Point mutations in a minibinder against a DUF1488 domain-containing protein

Target, a DUF1488 domain-containing protein: MEIIELEPSVSADGRAVIFQLSTRGRDLECAVTREALEQHFWLQRDAGEERVLKTFADGRKRITAVAERKMLARPGEKVLLTIADFAARG

Starting minibinder, 63 residues: NPFANLTPEQRRALREFFRKSRQQFRMFLAEVRAEGQAQPSREDLRDFRANFRDGLEDFLRRQ

Modelled complex:
Amino acid sequence: MEIIELEPSVSADGRAVIFQLSTRGRDLECAVTREALEQHFWLQRDAGEERVLKTFADGRKRITAVAERKMLARPGEKVLLTIADFAARG
Amino acid sequence: NPFANLTPEQRRALREFFRKSRQQFRMFLAEVRAEGQAQPSREDLRDFRANFRDGLEDFLRRQ
Repeated sequence: MEIIELEPSVSADGRAVIFQLSTRGRDLECAVTREALEQHFWLQRDAGEERVLKTFADGRKRITAVAERKMLARPGEKVLLTIADFAARG
Repeated sequence: NPFANLTPEQRRALREFFRKSRQQFRMFLAEVRAEGQAQPSREDLRDFRANFRDGLEDFLRRQ
């Protein structure tokens, strides 16, 4: 059985990457802000959409791990990852 | 040497860039351990290095 996932995309205002989190048998739409990618994944501030998506793709594993933790901590809320969500844990 | 032409301000910024990068690497390793792995996979390490490399190249280009 194959889960159909939406490709990650940059939001219409260019300020976030929209992606799908598939976990616990569910698909949940999530976002990560450009600022979080700039601060924690070395994204250039004026980077174009292609670079933003490449930065997201290269960081996907870390981003989805953080997204899952936030989803579990705040059930039922939409998941928007900001700079604070990637603060050092030690 | 891509570092030879930096002003004192740029050299300070570069040192902070590497300091933050070391912290990001520690976070990366912590996430790998949280997933039950003793060390990162080749793919995970490749992806981390790609993010860092692109960031460093962009930093140097702006100088």

The site was mostly helical, with the target's Trp42 presented on a loop. Two binder helices gathered around this tryptophan, the first contributing Phe17, Ser21 and Gln24, and the second Phe48, Asn51 and Phe52. Much of the remaining site was basic: target Arg62 and Arg69 faced the first helix, while Arg51, Lys54 and Lys61 faced the second. The first helix also lay against target Phe86 and Ala87.

All structures and outcomes here were computed, and none was checked by experiment. Each trial put one mutation into the best design so far, called the reference.

Trial 1. Glu35Ala removed an acid from the binder's first helix, where it had only grazed target Lys61 and Ala65. Predicted affinity was essentially unchanged, and the starting design remained the reference. The alanine made no lasting contact with the target, and the glutamate had probably contributed little in this setting.

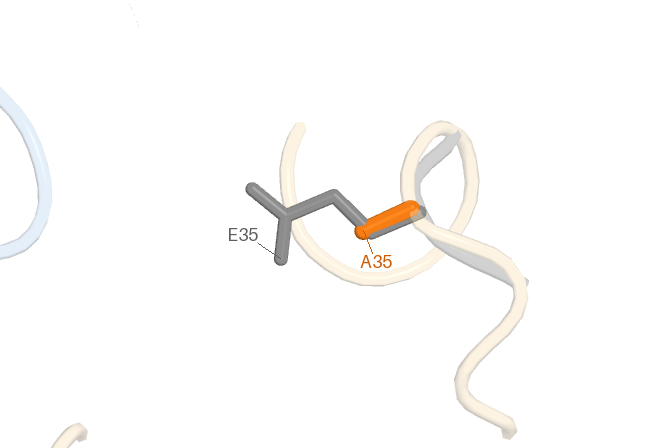
Glu35Ala, with the old binder laid onto the new pose and the old side chain gray and the new one orange; target residues, blue in close-ups, are too distant to be drawn here. The close-ups each come from a single predicted structure, whose polar contacts are dashed; the description keeps to bonds found in a majority of the models.

Trial 2. Gln24Lys replaced a first-helix glutamine that hydrogen-bonded to target His40 and Arg62 and rested against His40 and Trp42. The mutation was predicted to stabilize the complex greatly, and the variant became the reference. Lys24 still lay against both rings but now hydrogen-bonded to the backbone of target Gln39. Elsewhere, binder Glu31 settled against target Arg62 and binder Glu43 gained packing and a salt bridge with target Lys61, while binder Met27 and Asp44 lost their packing against target Phe86 and Lys61, respectively. Lysine probably suited the position because its methylenes could lie along the rings while its amine reached a backbone carbonyl.

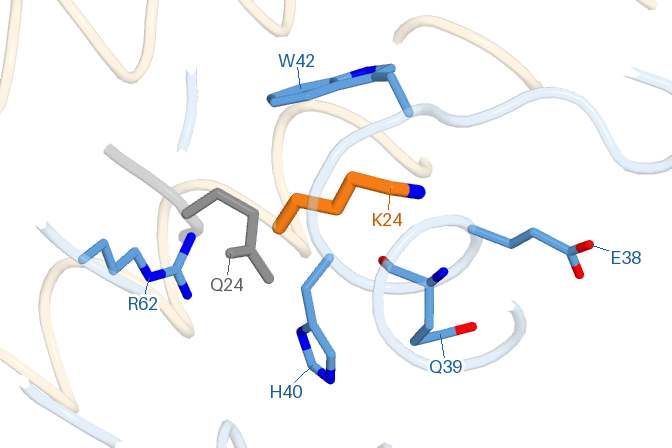
Gln24Lys, shown with target Glu38, Gln39, His40, Trp42 and Arg62.

Trial 3. Met27Val shortened a first-helix side chain that lay against target His40 and Ala87. Predicted affinity increased sharply, and Val27 was carried forward with Lys24. The valine only brushed target His40, Arg62, Phe86 and Ala87. Binder Glu31 lost its packing against target Arg62 and its salt bridge to Arg69, and binder Glu43 no longer leaned on target Lys61. These contacts do not explain the gain, although a compact side chain may have been easier to accommodate than a long, flexible one.

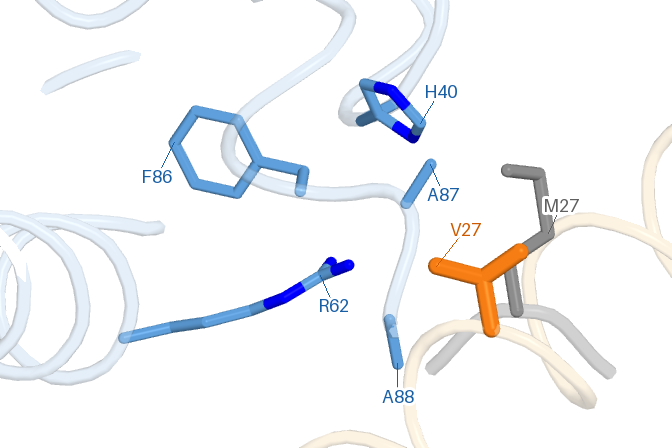
Met27Val among target His40, Arg62, Phe86, Ala87 and Ala88.

Trial 4. Ser21Thr added a methyl group to a first-helix residue that both touched and hydrogen-bonded to target Trp42. The variant was expected to bind about as well as the reference, so serine stayed. Threonine made the same two interactions, suggesting that there was room for the methyl but nothing to gain from it.

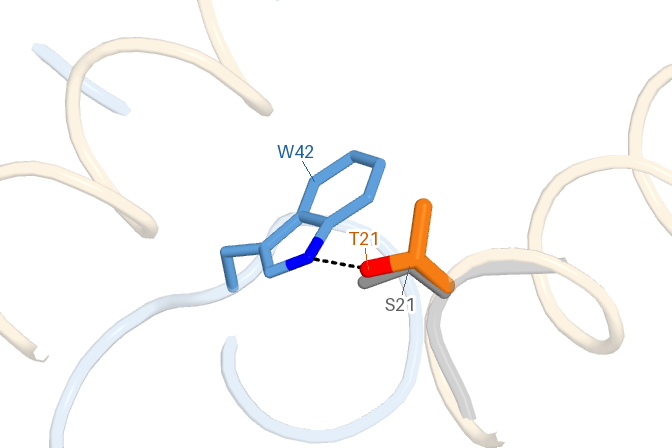
Ser21Thr beside target Trp42.

Trial 5. Glu31Phe put an aromatic ring in place of a first-helix acid that formed a salt bridge with target Arg62 and touched Phe86. There was no appreciable shift in predicted affinity, and the reference kept Glu31. The phenylalanine packed against target Arg62 and Val66. That new contact surface plausibly made up for the lost ion pair, since an aromatic face can lie favorably against arginine.

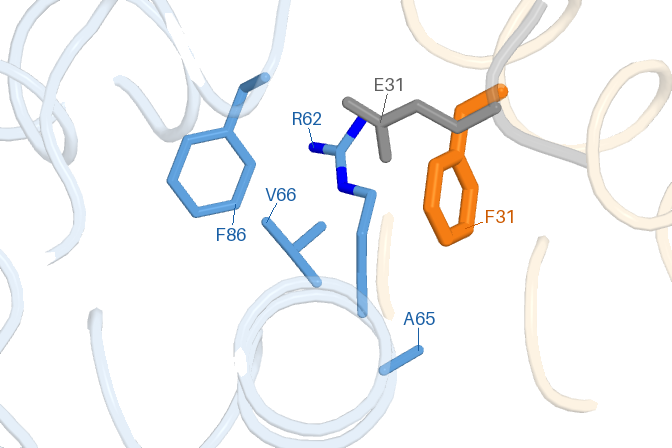
Glu31Phe with target Arg62, Ala65, Val66 and Phe86.

Trial 6. Asp54Tyr changed a second-helix aspartate that lay against target Arg51 and formed salt bridges with both Arg51 and Lys54, though it also sat near the like charge of target Asp58. Predicted affinity decreased steeply, and the mutation was dropped. Tyrosine still touched target Arg51 and hydrogen-bonded to it, but both salt bridges were gone, as was the contact between binder Ala50 and target Asp58. Pairing with the basic residues was apparently worth more than relief from the nearby acid.

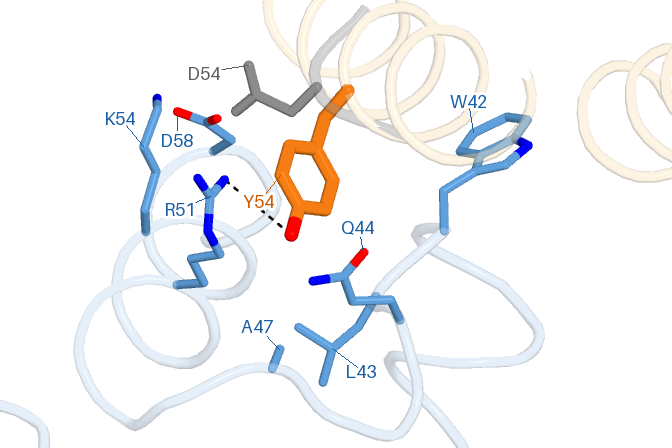
Asp54Tyr and the surrounding target residues, including Arg51, Lys54 and Asp58.

Trial 7. Phe52Tyr added a hydroxyl to a second-helix ring that rested on target Trp42. The change was predicted neither to stabilize nor to destabilize the complex appreciably, and it was not kept. Tyrosine also rested on the tryptophan, so the ring seemed to be the useful part, with the hydroxyl merely tolerated.

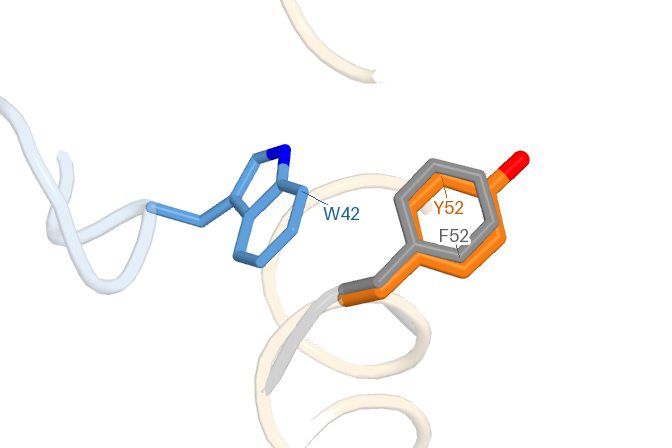
Phe52Tyr next to target Trp42.

Trial 8. Gly55Ile introduced a branched side chain where the second helix made only glancing contact with target Trp42 and Gln44. The result was expected to be a far weaker binder, and the reference stood. The variant could not be placed on the target with confidence, so there were no new contacts to read. Glycine probably let the helix approach the Trp42 loop more closely than isoleucine could.

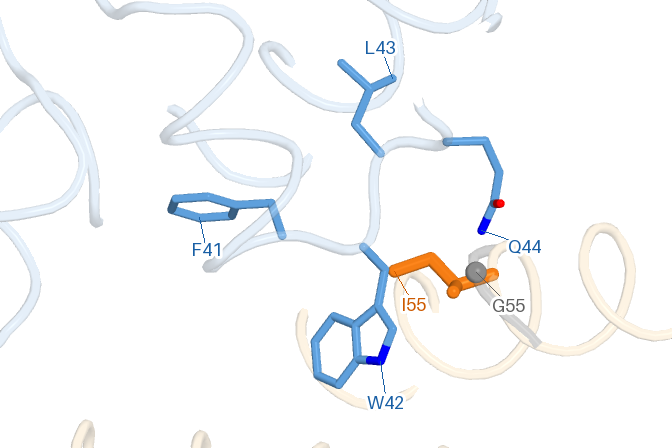
Gly55Ile, with the variant laid onto the earlier design's pose beside target Phe41, Trp42, Leu43 and Gln44.

Trial 9. Asp47Tyr exchanged a second-helix acid, in light contact with target Asp58 and Lys61, for an aromatic residue. This was predicted to destabilize the complex severely, and Asp47 was retained. No reliable binding mode emerged. The aspartate's sparse contacts do not account for so large an effect; the ring may have been too bulky beside the target helix, or the negative charge may have helped at a distance.

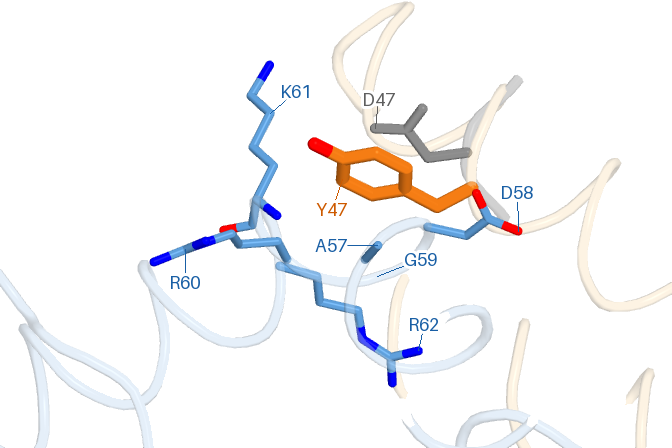
Asp47Tyr, with the variant superimposed on the earlier design's pose along target Ala57 to Arg62.

Trial 10. Glu31Val placed a small hydrophobic residue where the binder's glutamate paired with target Arg62 and touched Phe86. A large decrease in predicted affinity followed, leaving the reference as it was. The variant had no well-defined position on the target. Loss of charge alone was an unlikely cause, because phenylalanine had been tolerated. More probably, valine offered neither a charge for the arginine nor enough reach and surface to compensate.

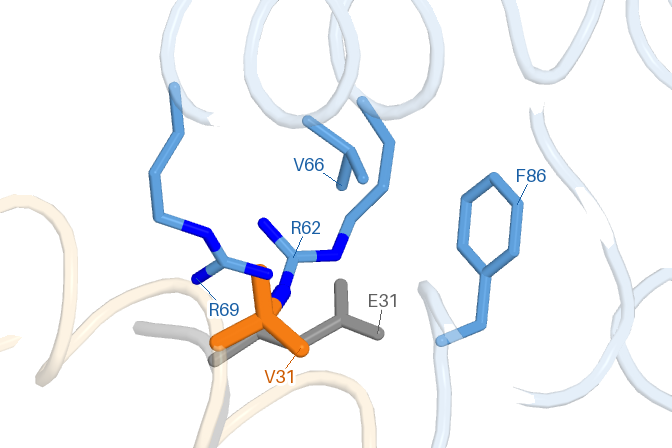
Glu31Val, shown with target Arg62, Val66, Arg69 and Phe86.

Trial 11. Asp54Lys reversed the charge of the binder residue that bridged target Arg51 and Lys54 and lay close to target Asp58. The variant was expected to be a much weaker binder and was set aside. Its placement was too uncertain to assign contacts. Any attraction to the target's aspartate was presumably outweighed by repulsion from the two basic residues. Together with the tyrosine result, this pointed to a need for an acid at binder position 54.

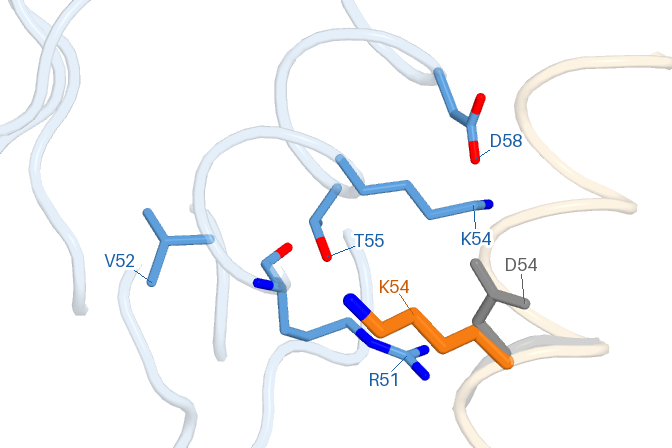
Asp54Lys, with the variant laid onto the earlier design's pose near target Arg51, Lys54, Thr55 and Asp58.

Trial 12. Ser21Ala removed the hydroxyl from the binder serine that touched and hydrogen-bonded to target Trp42. Predicted affinity decreased greatly, and serine was kept. No dependable model of the complex was obtained. Alanine is small and favors helices, so neither crowding nor a disrupted helix was likely, which left the missing hydrogen bond as the most plausible cause.

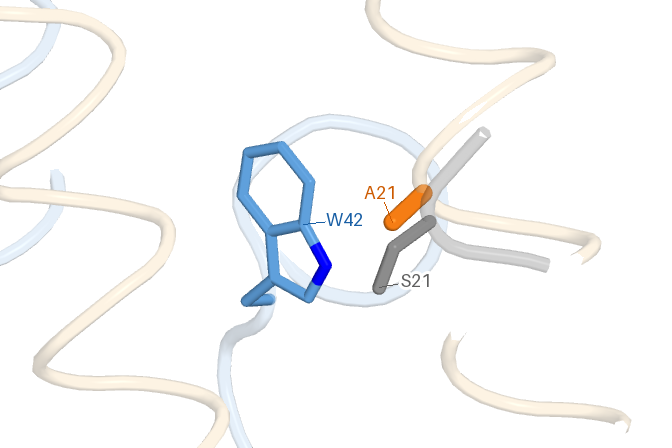
Ser21Ala alongside target Trp42.

Trial 13. Asp44Lys reversed a second-helix charge that formed a salt bridge with target Lys61. The mutation was predicted to destabilize the complex strongly and was not carried forward. The new lysine found no steady partner on the target, and farther along the helix binder Asp54 lost its packing against target Arg51. Replacing an attraction with a like charge probably loosened the seating of this helix on the basic surface.

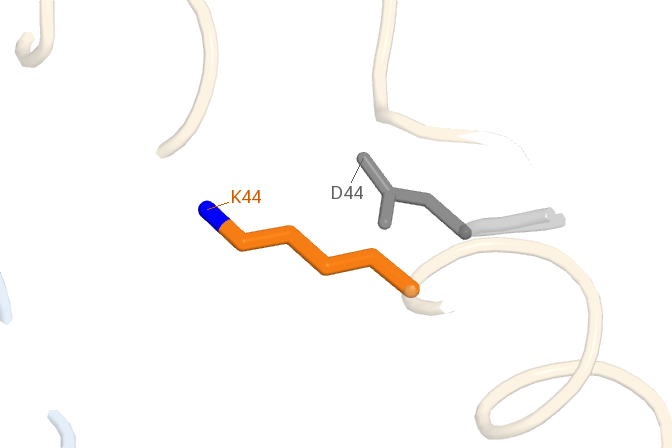
Asp44Lys, with the old binder laid onto the new pose and no target residue near enough to be drawn.

Trial 14. Ser21Ile set a larger, nonpolar side chain in place of the binder serine hydrogen-bonded to target Trp42. A far weaker binder was predicted, and the reference did not change. The variant adopted no trustworthy pose. Bulk may have contributed, but the simplest reading of this position was that serine and threonine supplied a hydroxyl for the tryptophan, whereas alanine and isoleucine could not.

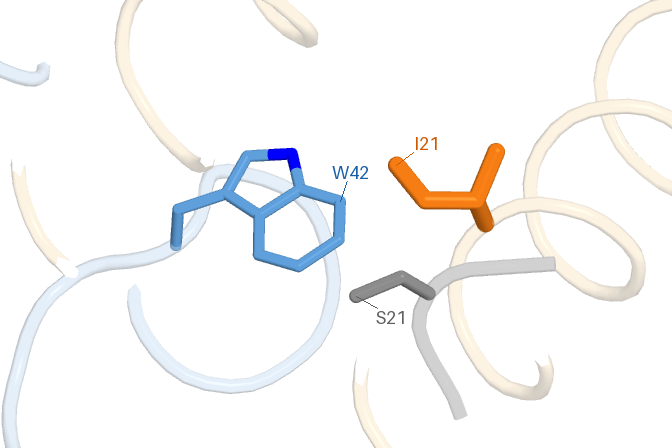
Ser21Ile with target Trp42.

Trial 15. Lys24His replaced the binder lysine that lay on target Trp42 and hydrogen-bonded to the backbone of Gln39. Predicted affinity decreased by a wide margin, so Lys24 stayed. The complex could not be modelled with confidence. Histidine is shorter, stiffer and mostly neutral, and it probably could not lie along the tryptophan while reaching a polar partner, as both lysine and glutamine had done.

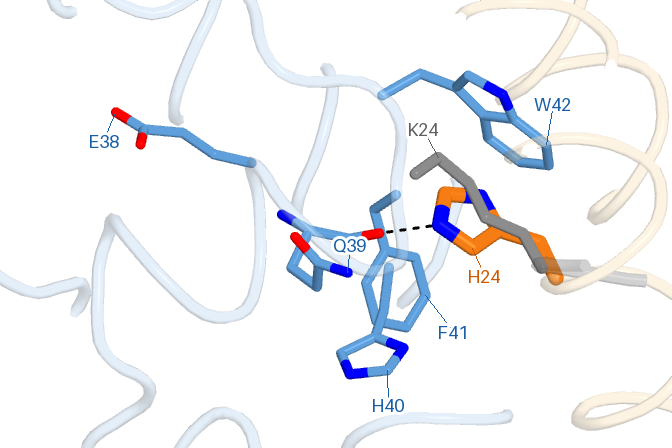
Lys24His beside the target segment from Glu38 to Trp42.

Trial 16. Glu31Asp took one methylene out of the binder acid that paired with target Arg62 and touched Phe86. This was predicted to stabilize the complex, and the variant became the reference. Asp31 formed salt bridges with both target Arg62 and Arg69 while keeping the Phe86 contact. Binder Val27, Ala34 and Glu35 gained packing against target Phe86, Arg69 and Ala65, respectively, although binder Asp54 lost its salt bridge to target Arg51. The shorter acid may have allowed this stretch of the first helix to sit closer to the target.

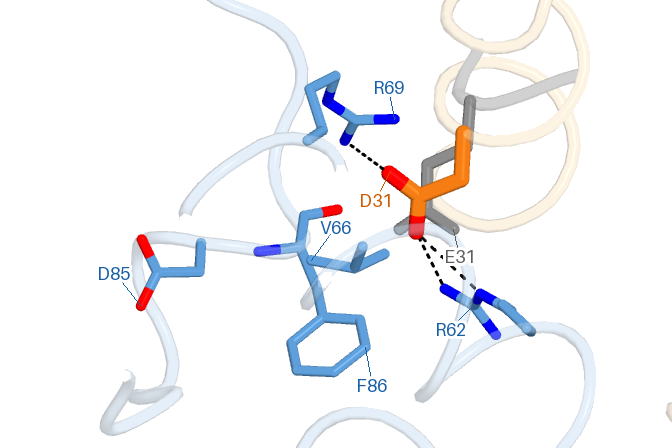
Glu31Asp among target Arg62, Val66, Arg69, Asp85 and Phe86.

Trial 17. Glu35Gln neutralized a binder residue that, in the new reference, rested on target Ala65 and formed a salt bridge with Arg69. Predicted affinity held roughly level, and glutamate was retained. Glutamine kept the Ala65 contact without the salt bridge, and target Arg69 also lost its interactions with binder Asp31 and Ala34. That these losses cost so little suggested that Arg69 was a secondary partner, and perhaps not the main source of the benefit from Asp31.

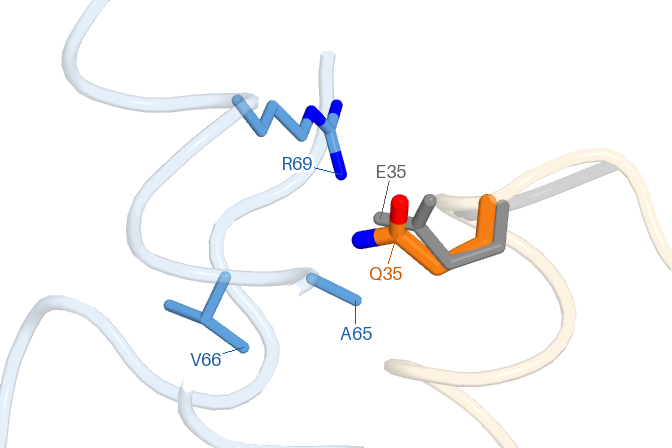
Glu35Gln with target Ala65, Val66 and Arg69.

Trial 18. Arg62Val changed the binder's own Arg62, near the end of the second helix, which touched and hydrogen-bonded to target Gln44. The variant was expected to be neither a clearly stronger nor a clearly weaker binder, and the reference stood. Valine only skimmed Gln44. A hydrogen bond made by a flexible residue near a chain end probably added little.

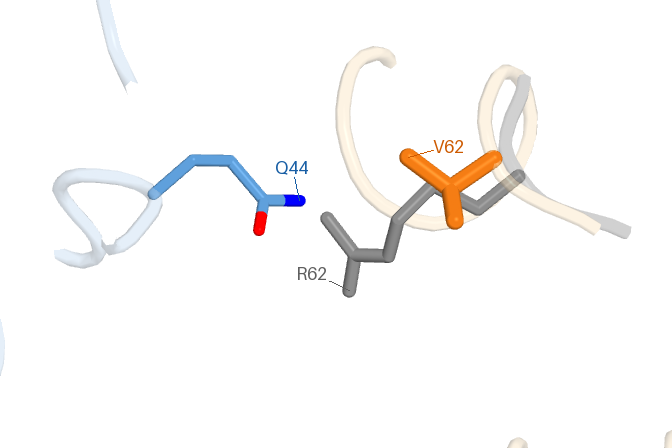
Binder mutation Arg62Val next to target Gln44.

Trial 19. Gly55Val gave a side chain to the second-helix glycine, which now just brushed target Trp42. It was predicted to destabilize the complex greatly, and glycine stayed. No convincing bound arrangement was found. As with isoleucine, the likely problem was a branched side chain where the helix passed close to the target loop.

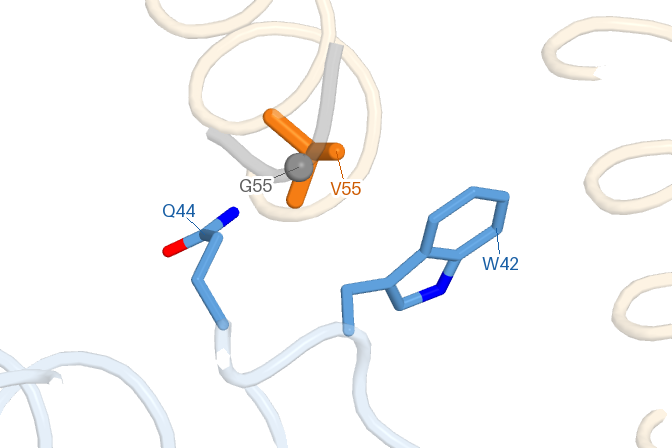
Gly55Val near target Trp42 and Gln44.

The best design overall was the reference established in trial 16. It carried Gln24Lys, Met27Val and Glu31Asp, and was expected to be a far stronger binder than the starting design.

Final sequence: NPFANLTPEQRRALREFFRKSRQKFRVFLADVRAEGQAQPSREDLRDFRANFRDGLEDFLRRQ

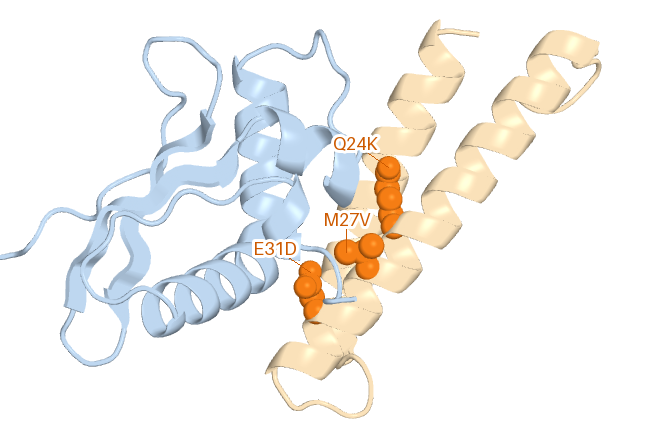
The whole final complex, with the target pale blue, the binder pale orange and the side chains that differ from the start shown as orange spheres.

The predictions favored a binder that enclosed target Trp42 with both aromatic and polar residues. Binder Phe17, Phe48, Asn51 and Phe52 lined the tryptophan, and Asn51 also hydrogen-bonded to the backbone of target Thr55; of these, only position 52 was varied, and it accepted tyrosine. Beside them, the preferred residues were a small hydroxyl-bearing one at 21, a lysine at 24 that reached the backbone of target Gln39, and glycine at 55.

Around that core, the predictions favored acids facing the target's basic residues: binder Asp31 at target Arg62, binder Asp44 at target Lys61, and binder Asp54 at target Lys54 and beside Arg51. Valine was preferred to methionine at binder position 27, near target Phe86 and Ala87, while binder positions 35 and 62 were indifferent to the mutations tried. The changes to avoid in the binder, by the same predictions, were loss of the hydroxyl at 21, histidine at 24, valine at 31, lysine at 44 or 54, tyrosine at 47 or 54, and a branched side chain at 55.